# Mutations in an antibody Fv against a Chitinophagaceae protein

The target was the Por secretion system C-terminal sorting domain-containing protein from Chitinophagaceae.

Target sequence: MYIQSLQPNLVDTSSYLTVQADRTGRLILKVLDVEGRMAKTVVTNISEGVQQLVVNMSDLVSGRYIMNAFSGDVFIKSIKFEKQ

Starting Fv, numbered sequentially along each chain: VH: EVQLVESGGGLVQPGGSLRLSCAASGFTFSDFSMNWVRQAPGKGLEWVGEIKQHLDRTTTHYAESVKGRFTISRDDSKNSLYLQMNSLKTEDTAVYYCAREGSHRYDPDDDDLNEEPWGQGTTVTVSS VL: DIVMTQTPLSLSVTPGQPASISCKSSQSWSGNFFSFFINWVLQKPGQSPQRLIYELSNRDSGVPDRFSGSGSGTDFTLKISRVEAEDVGVYYCMQDWFDTTFGQGTKLEIK

Predicted complex (target, then binder):
Amino acid sequence: MYIQSLQPNLVDTSSYLTVQADRTGRLILKVLDVEGRMAKTVVTNISEGVQQLVVNMSDLVSGRYIMNAFSGDVFIKSIKFEKQ
Amino acid sequence: EVQLVESGGGLVQPGGSLRLSCAASGFTFSDFSMNWVRQAPGKGLEWVGEIKQHLDRTTTHYAESVKGRFTISRDDSKNSLYLQMNSLKTEDTAVYYCAREGSHRYDPDDDDLNEEPWGQGTTVTVSS
Amino acid sequence: DIVMTQTPLSLSVTPGQPASISCKSSQSWSGNFFSFFINWVLQKPGQSPQRLIYELSNRDSGVPDRFSGSGSGTDFTLKISRVEAEDVGVYYCMQDWFDTTFGQGTKLEIK
Repeated sequence: MYIQSLQPNLVDTSSYLTVQADRTGRLILKVLDVEGRMAKTVVTNISEGVQQLVVNMSDLVSGRYIMNAFSGDVFIKSIKFEKQ
Repeated sequence: EVQLVESGGGLVQPGGSLRLSCAASGFTFSDFSMNWVRQAPGKGLEWVGEIKQHLDRTTTHYAESVKGRFTISRDDSKNSLYLQMNSLKTEDTAVYYCAREGSHRYDPDDDDLNEEPWGQGTTVTVSS
Repeated sequence: DIVMTQTPLSLSVTPGQPASISCKSSQSWSGNFFSFFINWVLQKPGQSPQRLIYELSNRDSGVPDRFSGSGSGTDFTLKISRVEAEDVGVYYCMQDWFDTTFGQGTKLEIK
């Protein structure tokens, strides 16, 4: 499972995560704030192929964040973004 | 070909002001966050600040050493990045580089979106 | 602010020999995830800086595979398996977790 992009990475309400998977799998997104505290968790299923997911960030206060993406228990990627 | 060209450096007295420009080409400038980084003579690299791509408002972040004195801005219609430097100190003497922040996006039509190119720099000298 | 401390500040290496540069951060955030924001930058003589390694261990396009980055926690390393004459310059570790900070630089010389 690959994370191809998070666009935009300066977010007003939502961003779009592009994911490529070889098979159906579970995607876990853990969003951390500047102090390293968990601000949000998203859990969803990903089908085989390339998909674009809407990640709602309207519940986050303005600030800088790191999104850690996992395929099940396996870490994939960290992505910086900023909530406006 | 991605290019970044800094200009506007020069000699200025302490307490003075100077405005640097960075002209961008070869990419969609409005899609990228931009950085300023400086290097004092014979010294290492120091991050100055960043400006995010524009949405509803301007979002900038600065190093503590320049906060309140320097302002980063951009004009997407001119593909240009700016650094306004006020209340200049001798410690601000450096070569100033602009750099593009990588987007962490794969695009088969533009495979350099993750690269972080730097300009060649412009020299600022602050002395009495 | 996260302070990045490099050792050594200067290296003189015989061509064909390995080189290793250490970088330590003053803090570690979120355990091993901070390491994902460790980068290495090279400034060759008379040139602008250029990124070599991003996200701890990924080489940028065109960077030879004799360069490798590794580390965890607060301790990070750039290794060059066989130094070549074209590798001369100043190497900076850099963190970009939030605000960006650079190490002091390590000057690599041949001889």

All structures and binding outcomes here were computed, not measured.

## Round 1: VL phenylalanine 98 to histidine

Carrying VL phenylalanine 98 to histidine, the binder was predicted to attach far less firmly than its parent, the starting design. In CDR-L3, Phe98 had rested against target Asp33, Val34, Arg64, Tyr65 and Ile66. The variant could not be placed reliably, perhaps because a smaller, more polar ring suited this partly hydrophobic patch poorly.

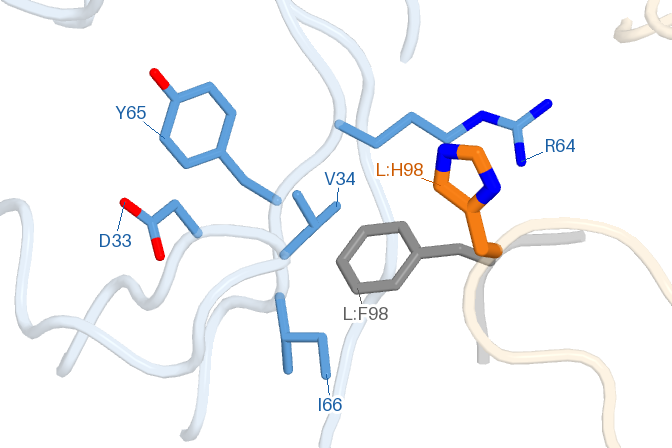
VL phenylalanine 98 (gray) to histidine (orange), with target Asp33, Val34, Arg64, Tyr65 and Ile66 (blue). Here and below, any dashes link polar atoms that lie close in one sampled model; a bond that most other predictions lack is treated as absent in the text.

## Round 2: VH threonine 59 to leucine, VL phenylalanine 98 to threonine

The variant combining VH threonine 59 to leucine with VL phenylalanine 98 to threonine was predicted to perform far worse than the parent. VH Thr59, in CDR-H2, had only grazed target Leu10 and Glu82, so losing the well-packed VL ring seemed the likelier cause. With paired mutations and no dependable structure, that remained an inference.

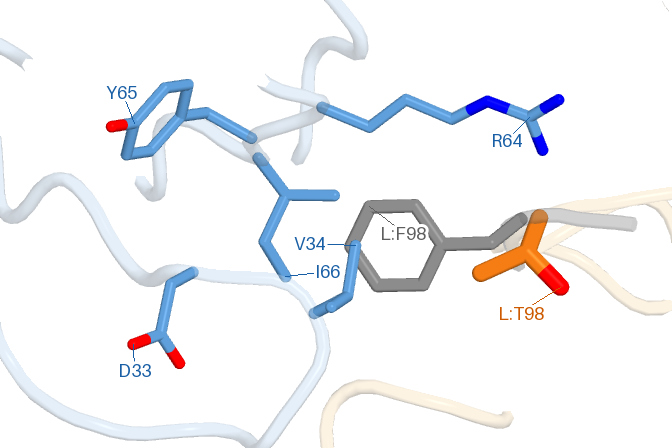
VL phenylalanine 98 to threonine, with target Asp33, Val34, Arg64, Tyr65 and Ile66.

## Round 3: VL aspartate 96 to isoleucine, VL aspartate 99 to glutamine

Much weaker binding was computed for VL aspartate 96 to isoleucine with VL aspartate 99 to glutamine. In the parent's CDR-L3, Asp96 had made a backbone hydrogen bond to target Lys80, and Asp99 a salt bridge with target Arg64. No trustworthy complex emerged. Neutral glutamine could not preserve the charge pair, and branched isoleucine may also have disturbed the loop.

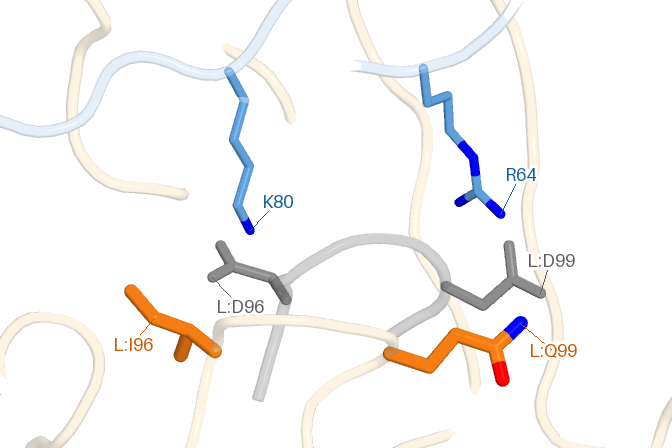
VL aspartate 96 to isoleucine and aspartate 99 to glutamine, with target Arg64 and Lys80.

## Round 4: VH glutamine 53 to leucine

The binder received VH glutamine 53 to leucine, and the predicted outcome was essentially no change. This CDR-H2 position lost its hydrogen bond to target Asn9, which leucine merely brushed. Meanwhile, VL Trp29 gained one to the backbone of target Glu35, possibly offsetting the loss. The parent was retained.

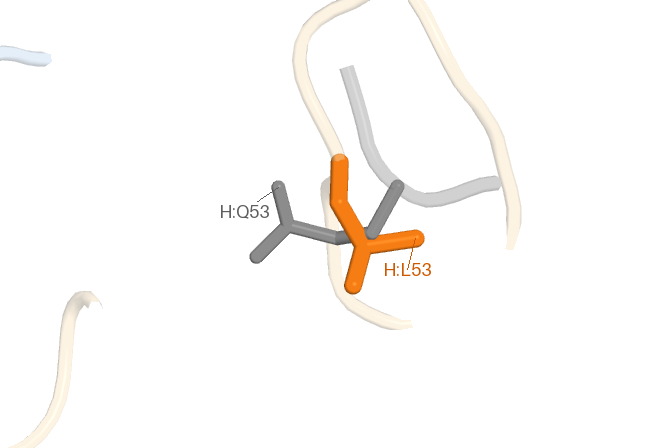
VH glutamine 53 to leucine, with the parent overlaid on the new pose and no target residue near enough to draw.

## Round 5: VH glutamate 101 to glutamine, VL aspartate 99 to glutamine

There was reason to expect that VH glutamate 101 to glutamine with VL aspartate 99 to glutamine made binding weaker. VH Glu101, in CDR-H3, had no stable target contact, whereas VL Asp99 had paired with target Arg64. Losing that salt bridge was a plausible cause, but the variant's placement was uncertain and the VH mutation could have acted indirectly.

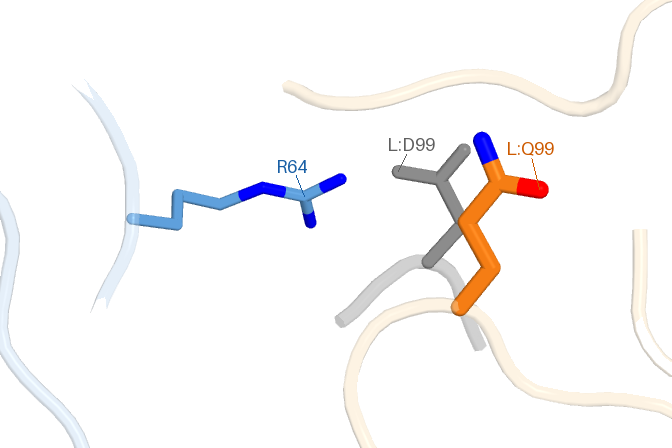
VL aspartate 99 to glutamine, with target Arg64.

## Round 6: VL aspartate 96 to serine

After VL aspartate 96 to serine, the modelled binder likely bound as before. The hydrogen bond to target Lys80 survived, presumably because it used the binder's backbone and needed no carboxylate. VL Trp29 and Trp97 gained hydrogen bonds to the backbones of target Glu35 and Val34, respectively, and VL Phe33 met target Leu32. These additions brought no evident advantage, and serine was not kept.

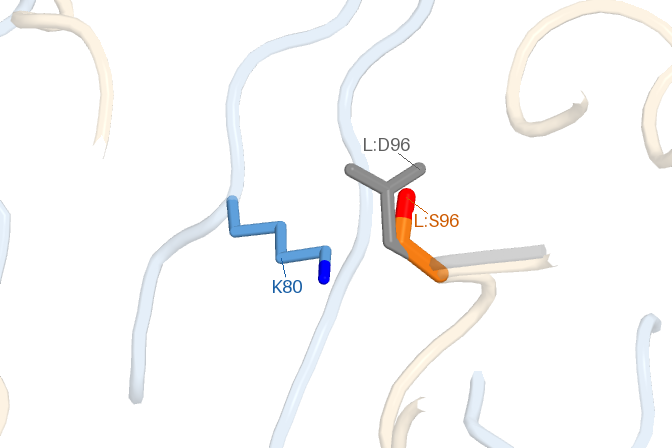
VL aspartate 96 to serine near target Lys80, with the parent overlaid on the new pose.

## Round 7: VH arginine 57 to leucine, VH histidine 104 to aspartate

Carrying VH arginine 57 to leucine and VH histidine 104 to aspartate, the binder was predicted to attach more firmly. In CDR-H2, Arg57 had leaned on target Gln84; leucine kept that contact and added target Leu10, Val11 and Asp12. In CDR-H3, His104 had skimmed target Gln4 and Lys77, while aspartate hydrogen-bonded to target Asn9. The nonpolar packing, the new bond or both could have helped. This variant became the parent.

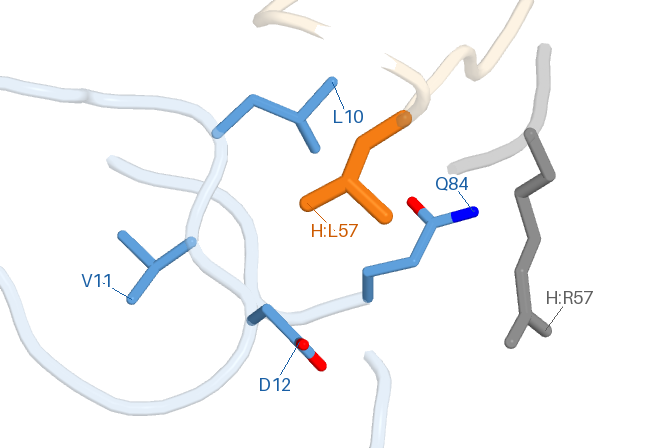
VH arginine 57 to leucine, with target Leu10, Val11, Asp12 and Gln84.

## Round 8: VL aspartate 96 to serine, VL aspartate 99 to threonine

The variant with VL aspartate 96 to serine and VL aspartate 99 to threonine was predicted to perform worse than the parent. VL Ser96 preserved the backbone bond to target Lys80, but VL Thr99 lost the salt bridge to target Arg64 and found no lasting partner. Since serine alone had been tolerated in the earlier parent, the missing charge at position 99 was the likelier cause.

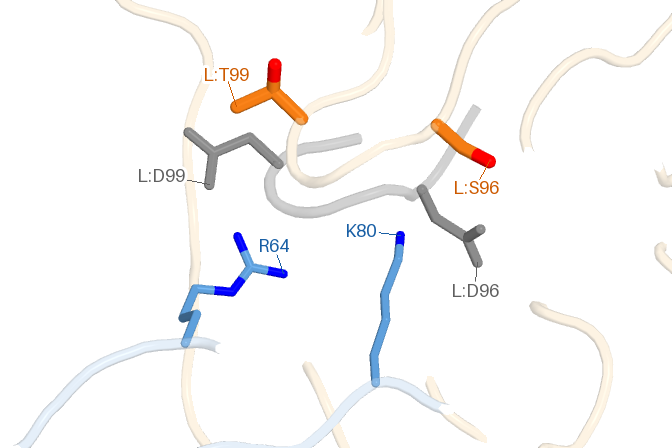
VL aspartate 96 to serine and aspartate 99 to threonine, with target Arg64 and Lys80.

## Round 9: VH threonine 59 to tyrosine

Weaker binding was computed for VH threonine 59 to tyrosine. In this parent, threonine lay against target Glu82 and hydrogen-bonded to it. Tyrosine contacted target Leu10 and Glu82 without that bond, probably because its hydroxyl sat too far out. New polar links from VH Glu50 and His61 to target Arg64, and from VH His54 to target Asn9, did not compensate.

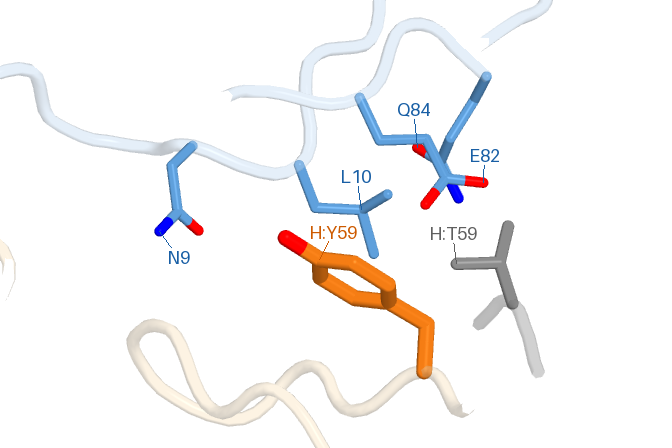
VH threonine 59 to tyrosine, with target Asn9, Leu10, Glu82 and Gln84.

## Round 10: VL phenylalanine 36 to tyrosine

The binder received VL phenylalanine 36 to tyrosine, and the predicted outcome was improved binding. At this CDR-L1 position, both rings lay against target Phe75. Tyrosine added a hydroxyl while preserving the aromatic packing, but the contacts did not explain the gain. The mutation was carried forward.

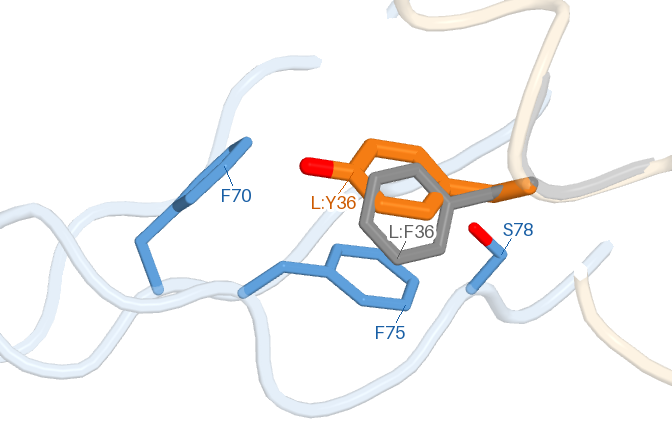
VL phenylalanine 36 to tyrosine near target Phe70, Phe75 and Ser78, with the parent overlaid on the new pose.

## Round 11: VL phenylalanine 37 to aspartate

There was reason to expect that VL phenylalanine 37 to aspartate made binding weaker. The CDR-L1 ring had covered target Ile66, Ser78 and Lys80. Aspartate formed a hydrogen bond to Ser78 and a salt bridge with Lys80 but left Ile66, while VL Tyr36 reached target Phe70. The new interactions apparently could not repay the lost hydrophobic packing and the cost of stripping water from a charge.

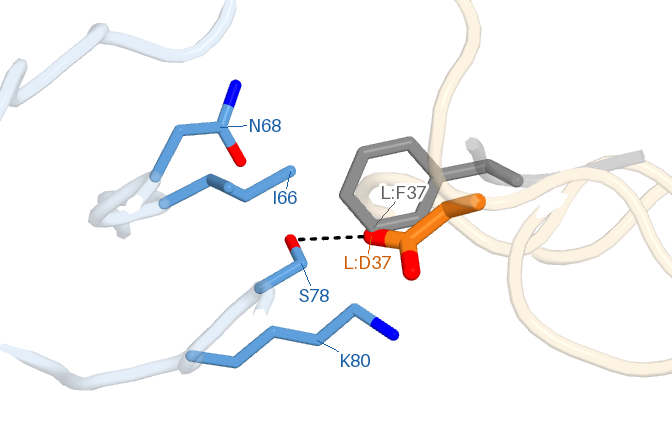
VL phenylalanine 37 to aspartate, with target Ile66, Asn68, Ser78 and Lys80.

## Round 12: VH leucine 57 to tyrosine

After VH leucine 57 to tyrosine, the modelled binder likely bound more loosely. Both side chains sat against target Leu10, so the contacts left the decline unexplained. Compact leucine may simply have fitted better than a longer, polar-tipped ring.

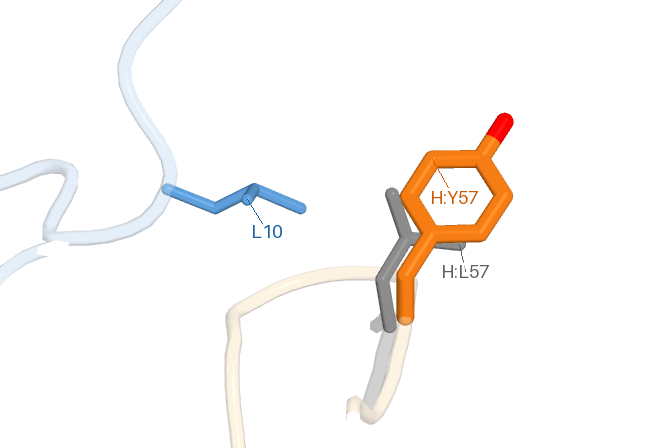
VH leucine 57 to tyrosine, with target Leu10.

## Round 13: VH glutamine 53 to arginine, VL phenylalanine 98 to tyrosine

Carrying VH glutamine 53 to arginine and VL phenylalanine 98 to tyrosine, the binder was predicted to attach far less firmly. VH Gln53 had only grazed target Asn9 in this parent, whereas VL Phe98 had occupied the patch around target Val34 and Ile66. No reliable arrangement was found. That patch may not have accommodated even an added hydroxyl, though the arginine could have contributed.

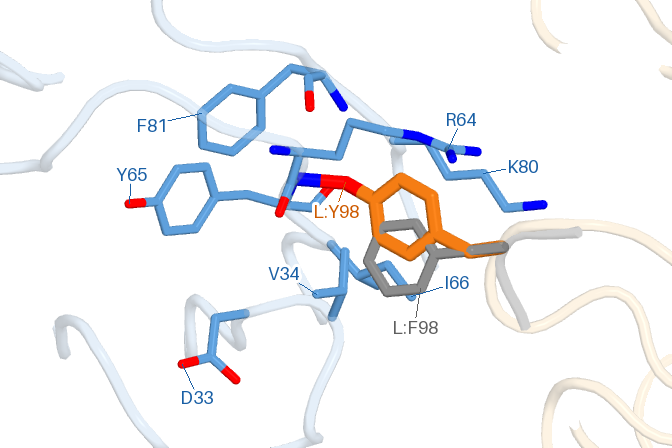
VL phenylalanine 98 to tyrosine, with target residues including Val34, Arg64, Tyr65 and Ile66.

## Round 14: VH threonine 59 to asparagine

The VH threonine 59 to asparagine variant was predicted to perform worse than the parent. Asparagine scarcely reached target Glu82 and lost the hydrogen bond, while VL Phe37 lost its packing against target Lys80. New links from VH Glu50 and His61 to target Arg64, and from the VH Ser103 backbone to target Lys77, were not enough. As with tyrosine, this suggested that threonine's hydroxyl placement mattered.

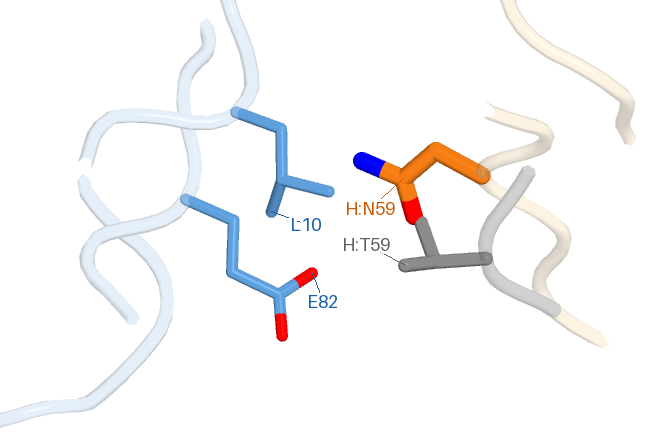
VH threonine 59 to asparagine, with target Leu10 and Glu82.

## Round 15: VH arginine 105 to tyrosine

Tighter binding was computed for VH arginine 105 to tyrosine. In CDR-H3, arginine had made only glancing contact with target Gln4 and Ser5. Tyrosine packed against Gln4 and hydrogen-bonded to it, and VH Tyr106 settled against the same residue. A rigid ring plausibly offered the glutamine a better surface than flexible arginine had. This variant became the parent.

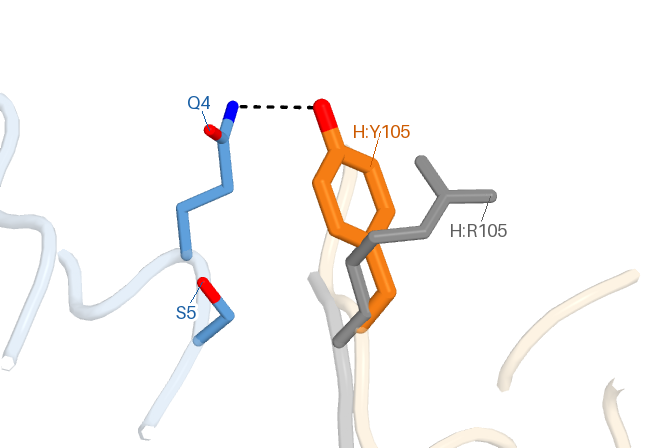
VH arginine 105 to tyrosine, with target Gln4 and Ser5.

## Round 16: VH tyrosine 105 to asparagine, VL glutamate 55 to methionine

The binder received VH tyrosine 105 to asparagine and VL glutamate 55 to methionine, and the predicted outcome was a large decline. Asparagine gave up the hold on target Gln4, only brushing it and target Ser5, Gln7 and Lys77. VH Asp104 traded its bond to target Asn9 for a backbone bond to Lys77. In CDR-L2, methionine met target Phe75, whereas glutamate had lacked a steady target partner. The CDR-H3 losses offered an explanation, but neither mutation was tested alone, and both were discarded.

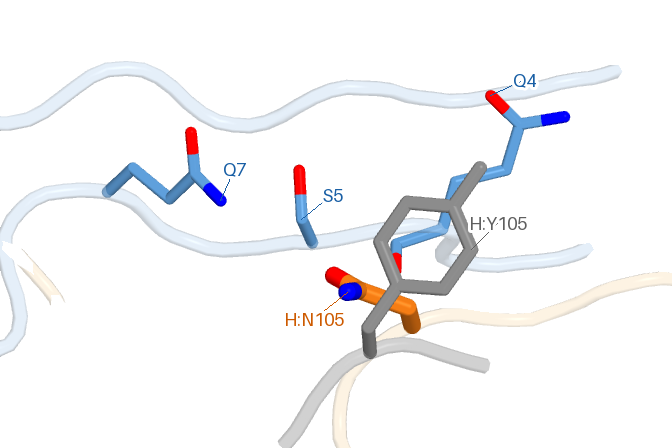
VH tyrosine 105 to asparagine, with target Gln4, Ser5 and Gln7.

## The best design and what the target favored

The best design came from round 15 and was predicted to bind far better than the start. It carried VH arginine 57 to leucine, histidine 104 to aspartate and arginine 105 to tyrosine, plus VL phenylalanine 36 to tyrosine. Confidence in its modelled interface was moderate.

Final Fv: VH: EVQLVESGGGLVQPGGSLRLSCAASGFTFSDFSMNWVRQAPGKGLEWVGEIKQHLDLTTTHYAESVKGRFTISRDDSKNSLYLQMNSLKTEDTAVYYCAREGSDYYDPDDDDLNEEPWGQGTTVTVSS VL: DIVMTQTPLSLSVTPGQPASISCKSSQSWSGNFFSYFINWVLQKPGQSPQRLIYELSNRDSGVPDRFSGSGSGTDFTLKISRVEAEDVGVYYCMQDWFDTTFGQGTKLEIK

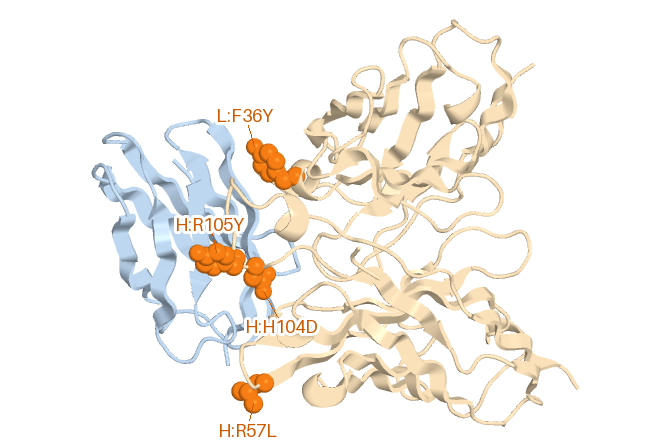
The final complex, with the target pale blue, the binder pale orange and side chains differing from the start as orange spheres.

In VL, the predictions favored aromatic packing beside a salt bridge. Phe98, Trp97 and Phe37 gathered around target Ile66, while VL Asp99 paired with target Arg64. Tyrosine was preferred at VL 36, against target Phe75, and VL 96, which bonded through its backbone, accepted aspartate or serine. VL Trp29 and Phe33 extended the aromatic surface, though neither they nor Trp97 were varied.

In VH, the predictions favored compact, nonpolar Leu57 against target Leu10, the short hydroxyl-bearing Thr59 at target Glu82, and aromatic Tyr105 at target Gln4. VH Asp104 supplied a hydrogen bond to target Asn9, but its contribution was never separated from that of Leu57.

The predictions argued against replacing VL Phe98, removing the charge at VL 99, enlarging VH Thr59 or Leu57, and trading the ring of VL Phe37 for a charge, even one that formed a salt bridge.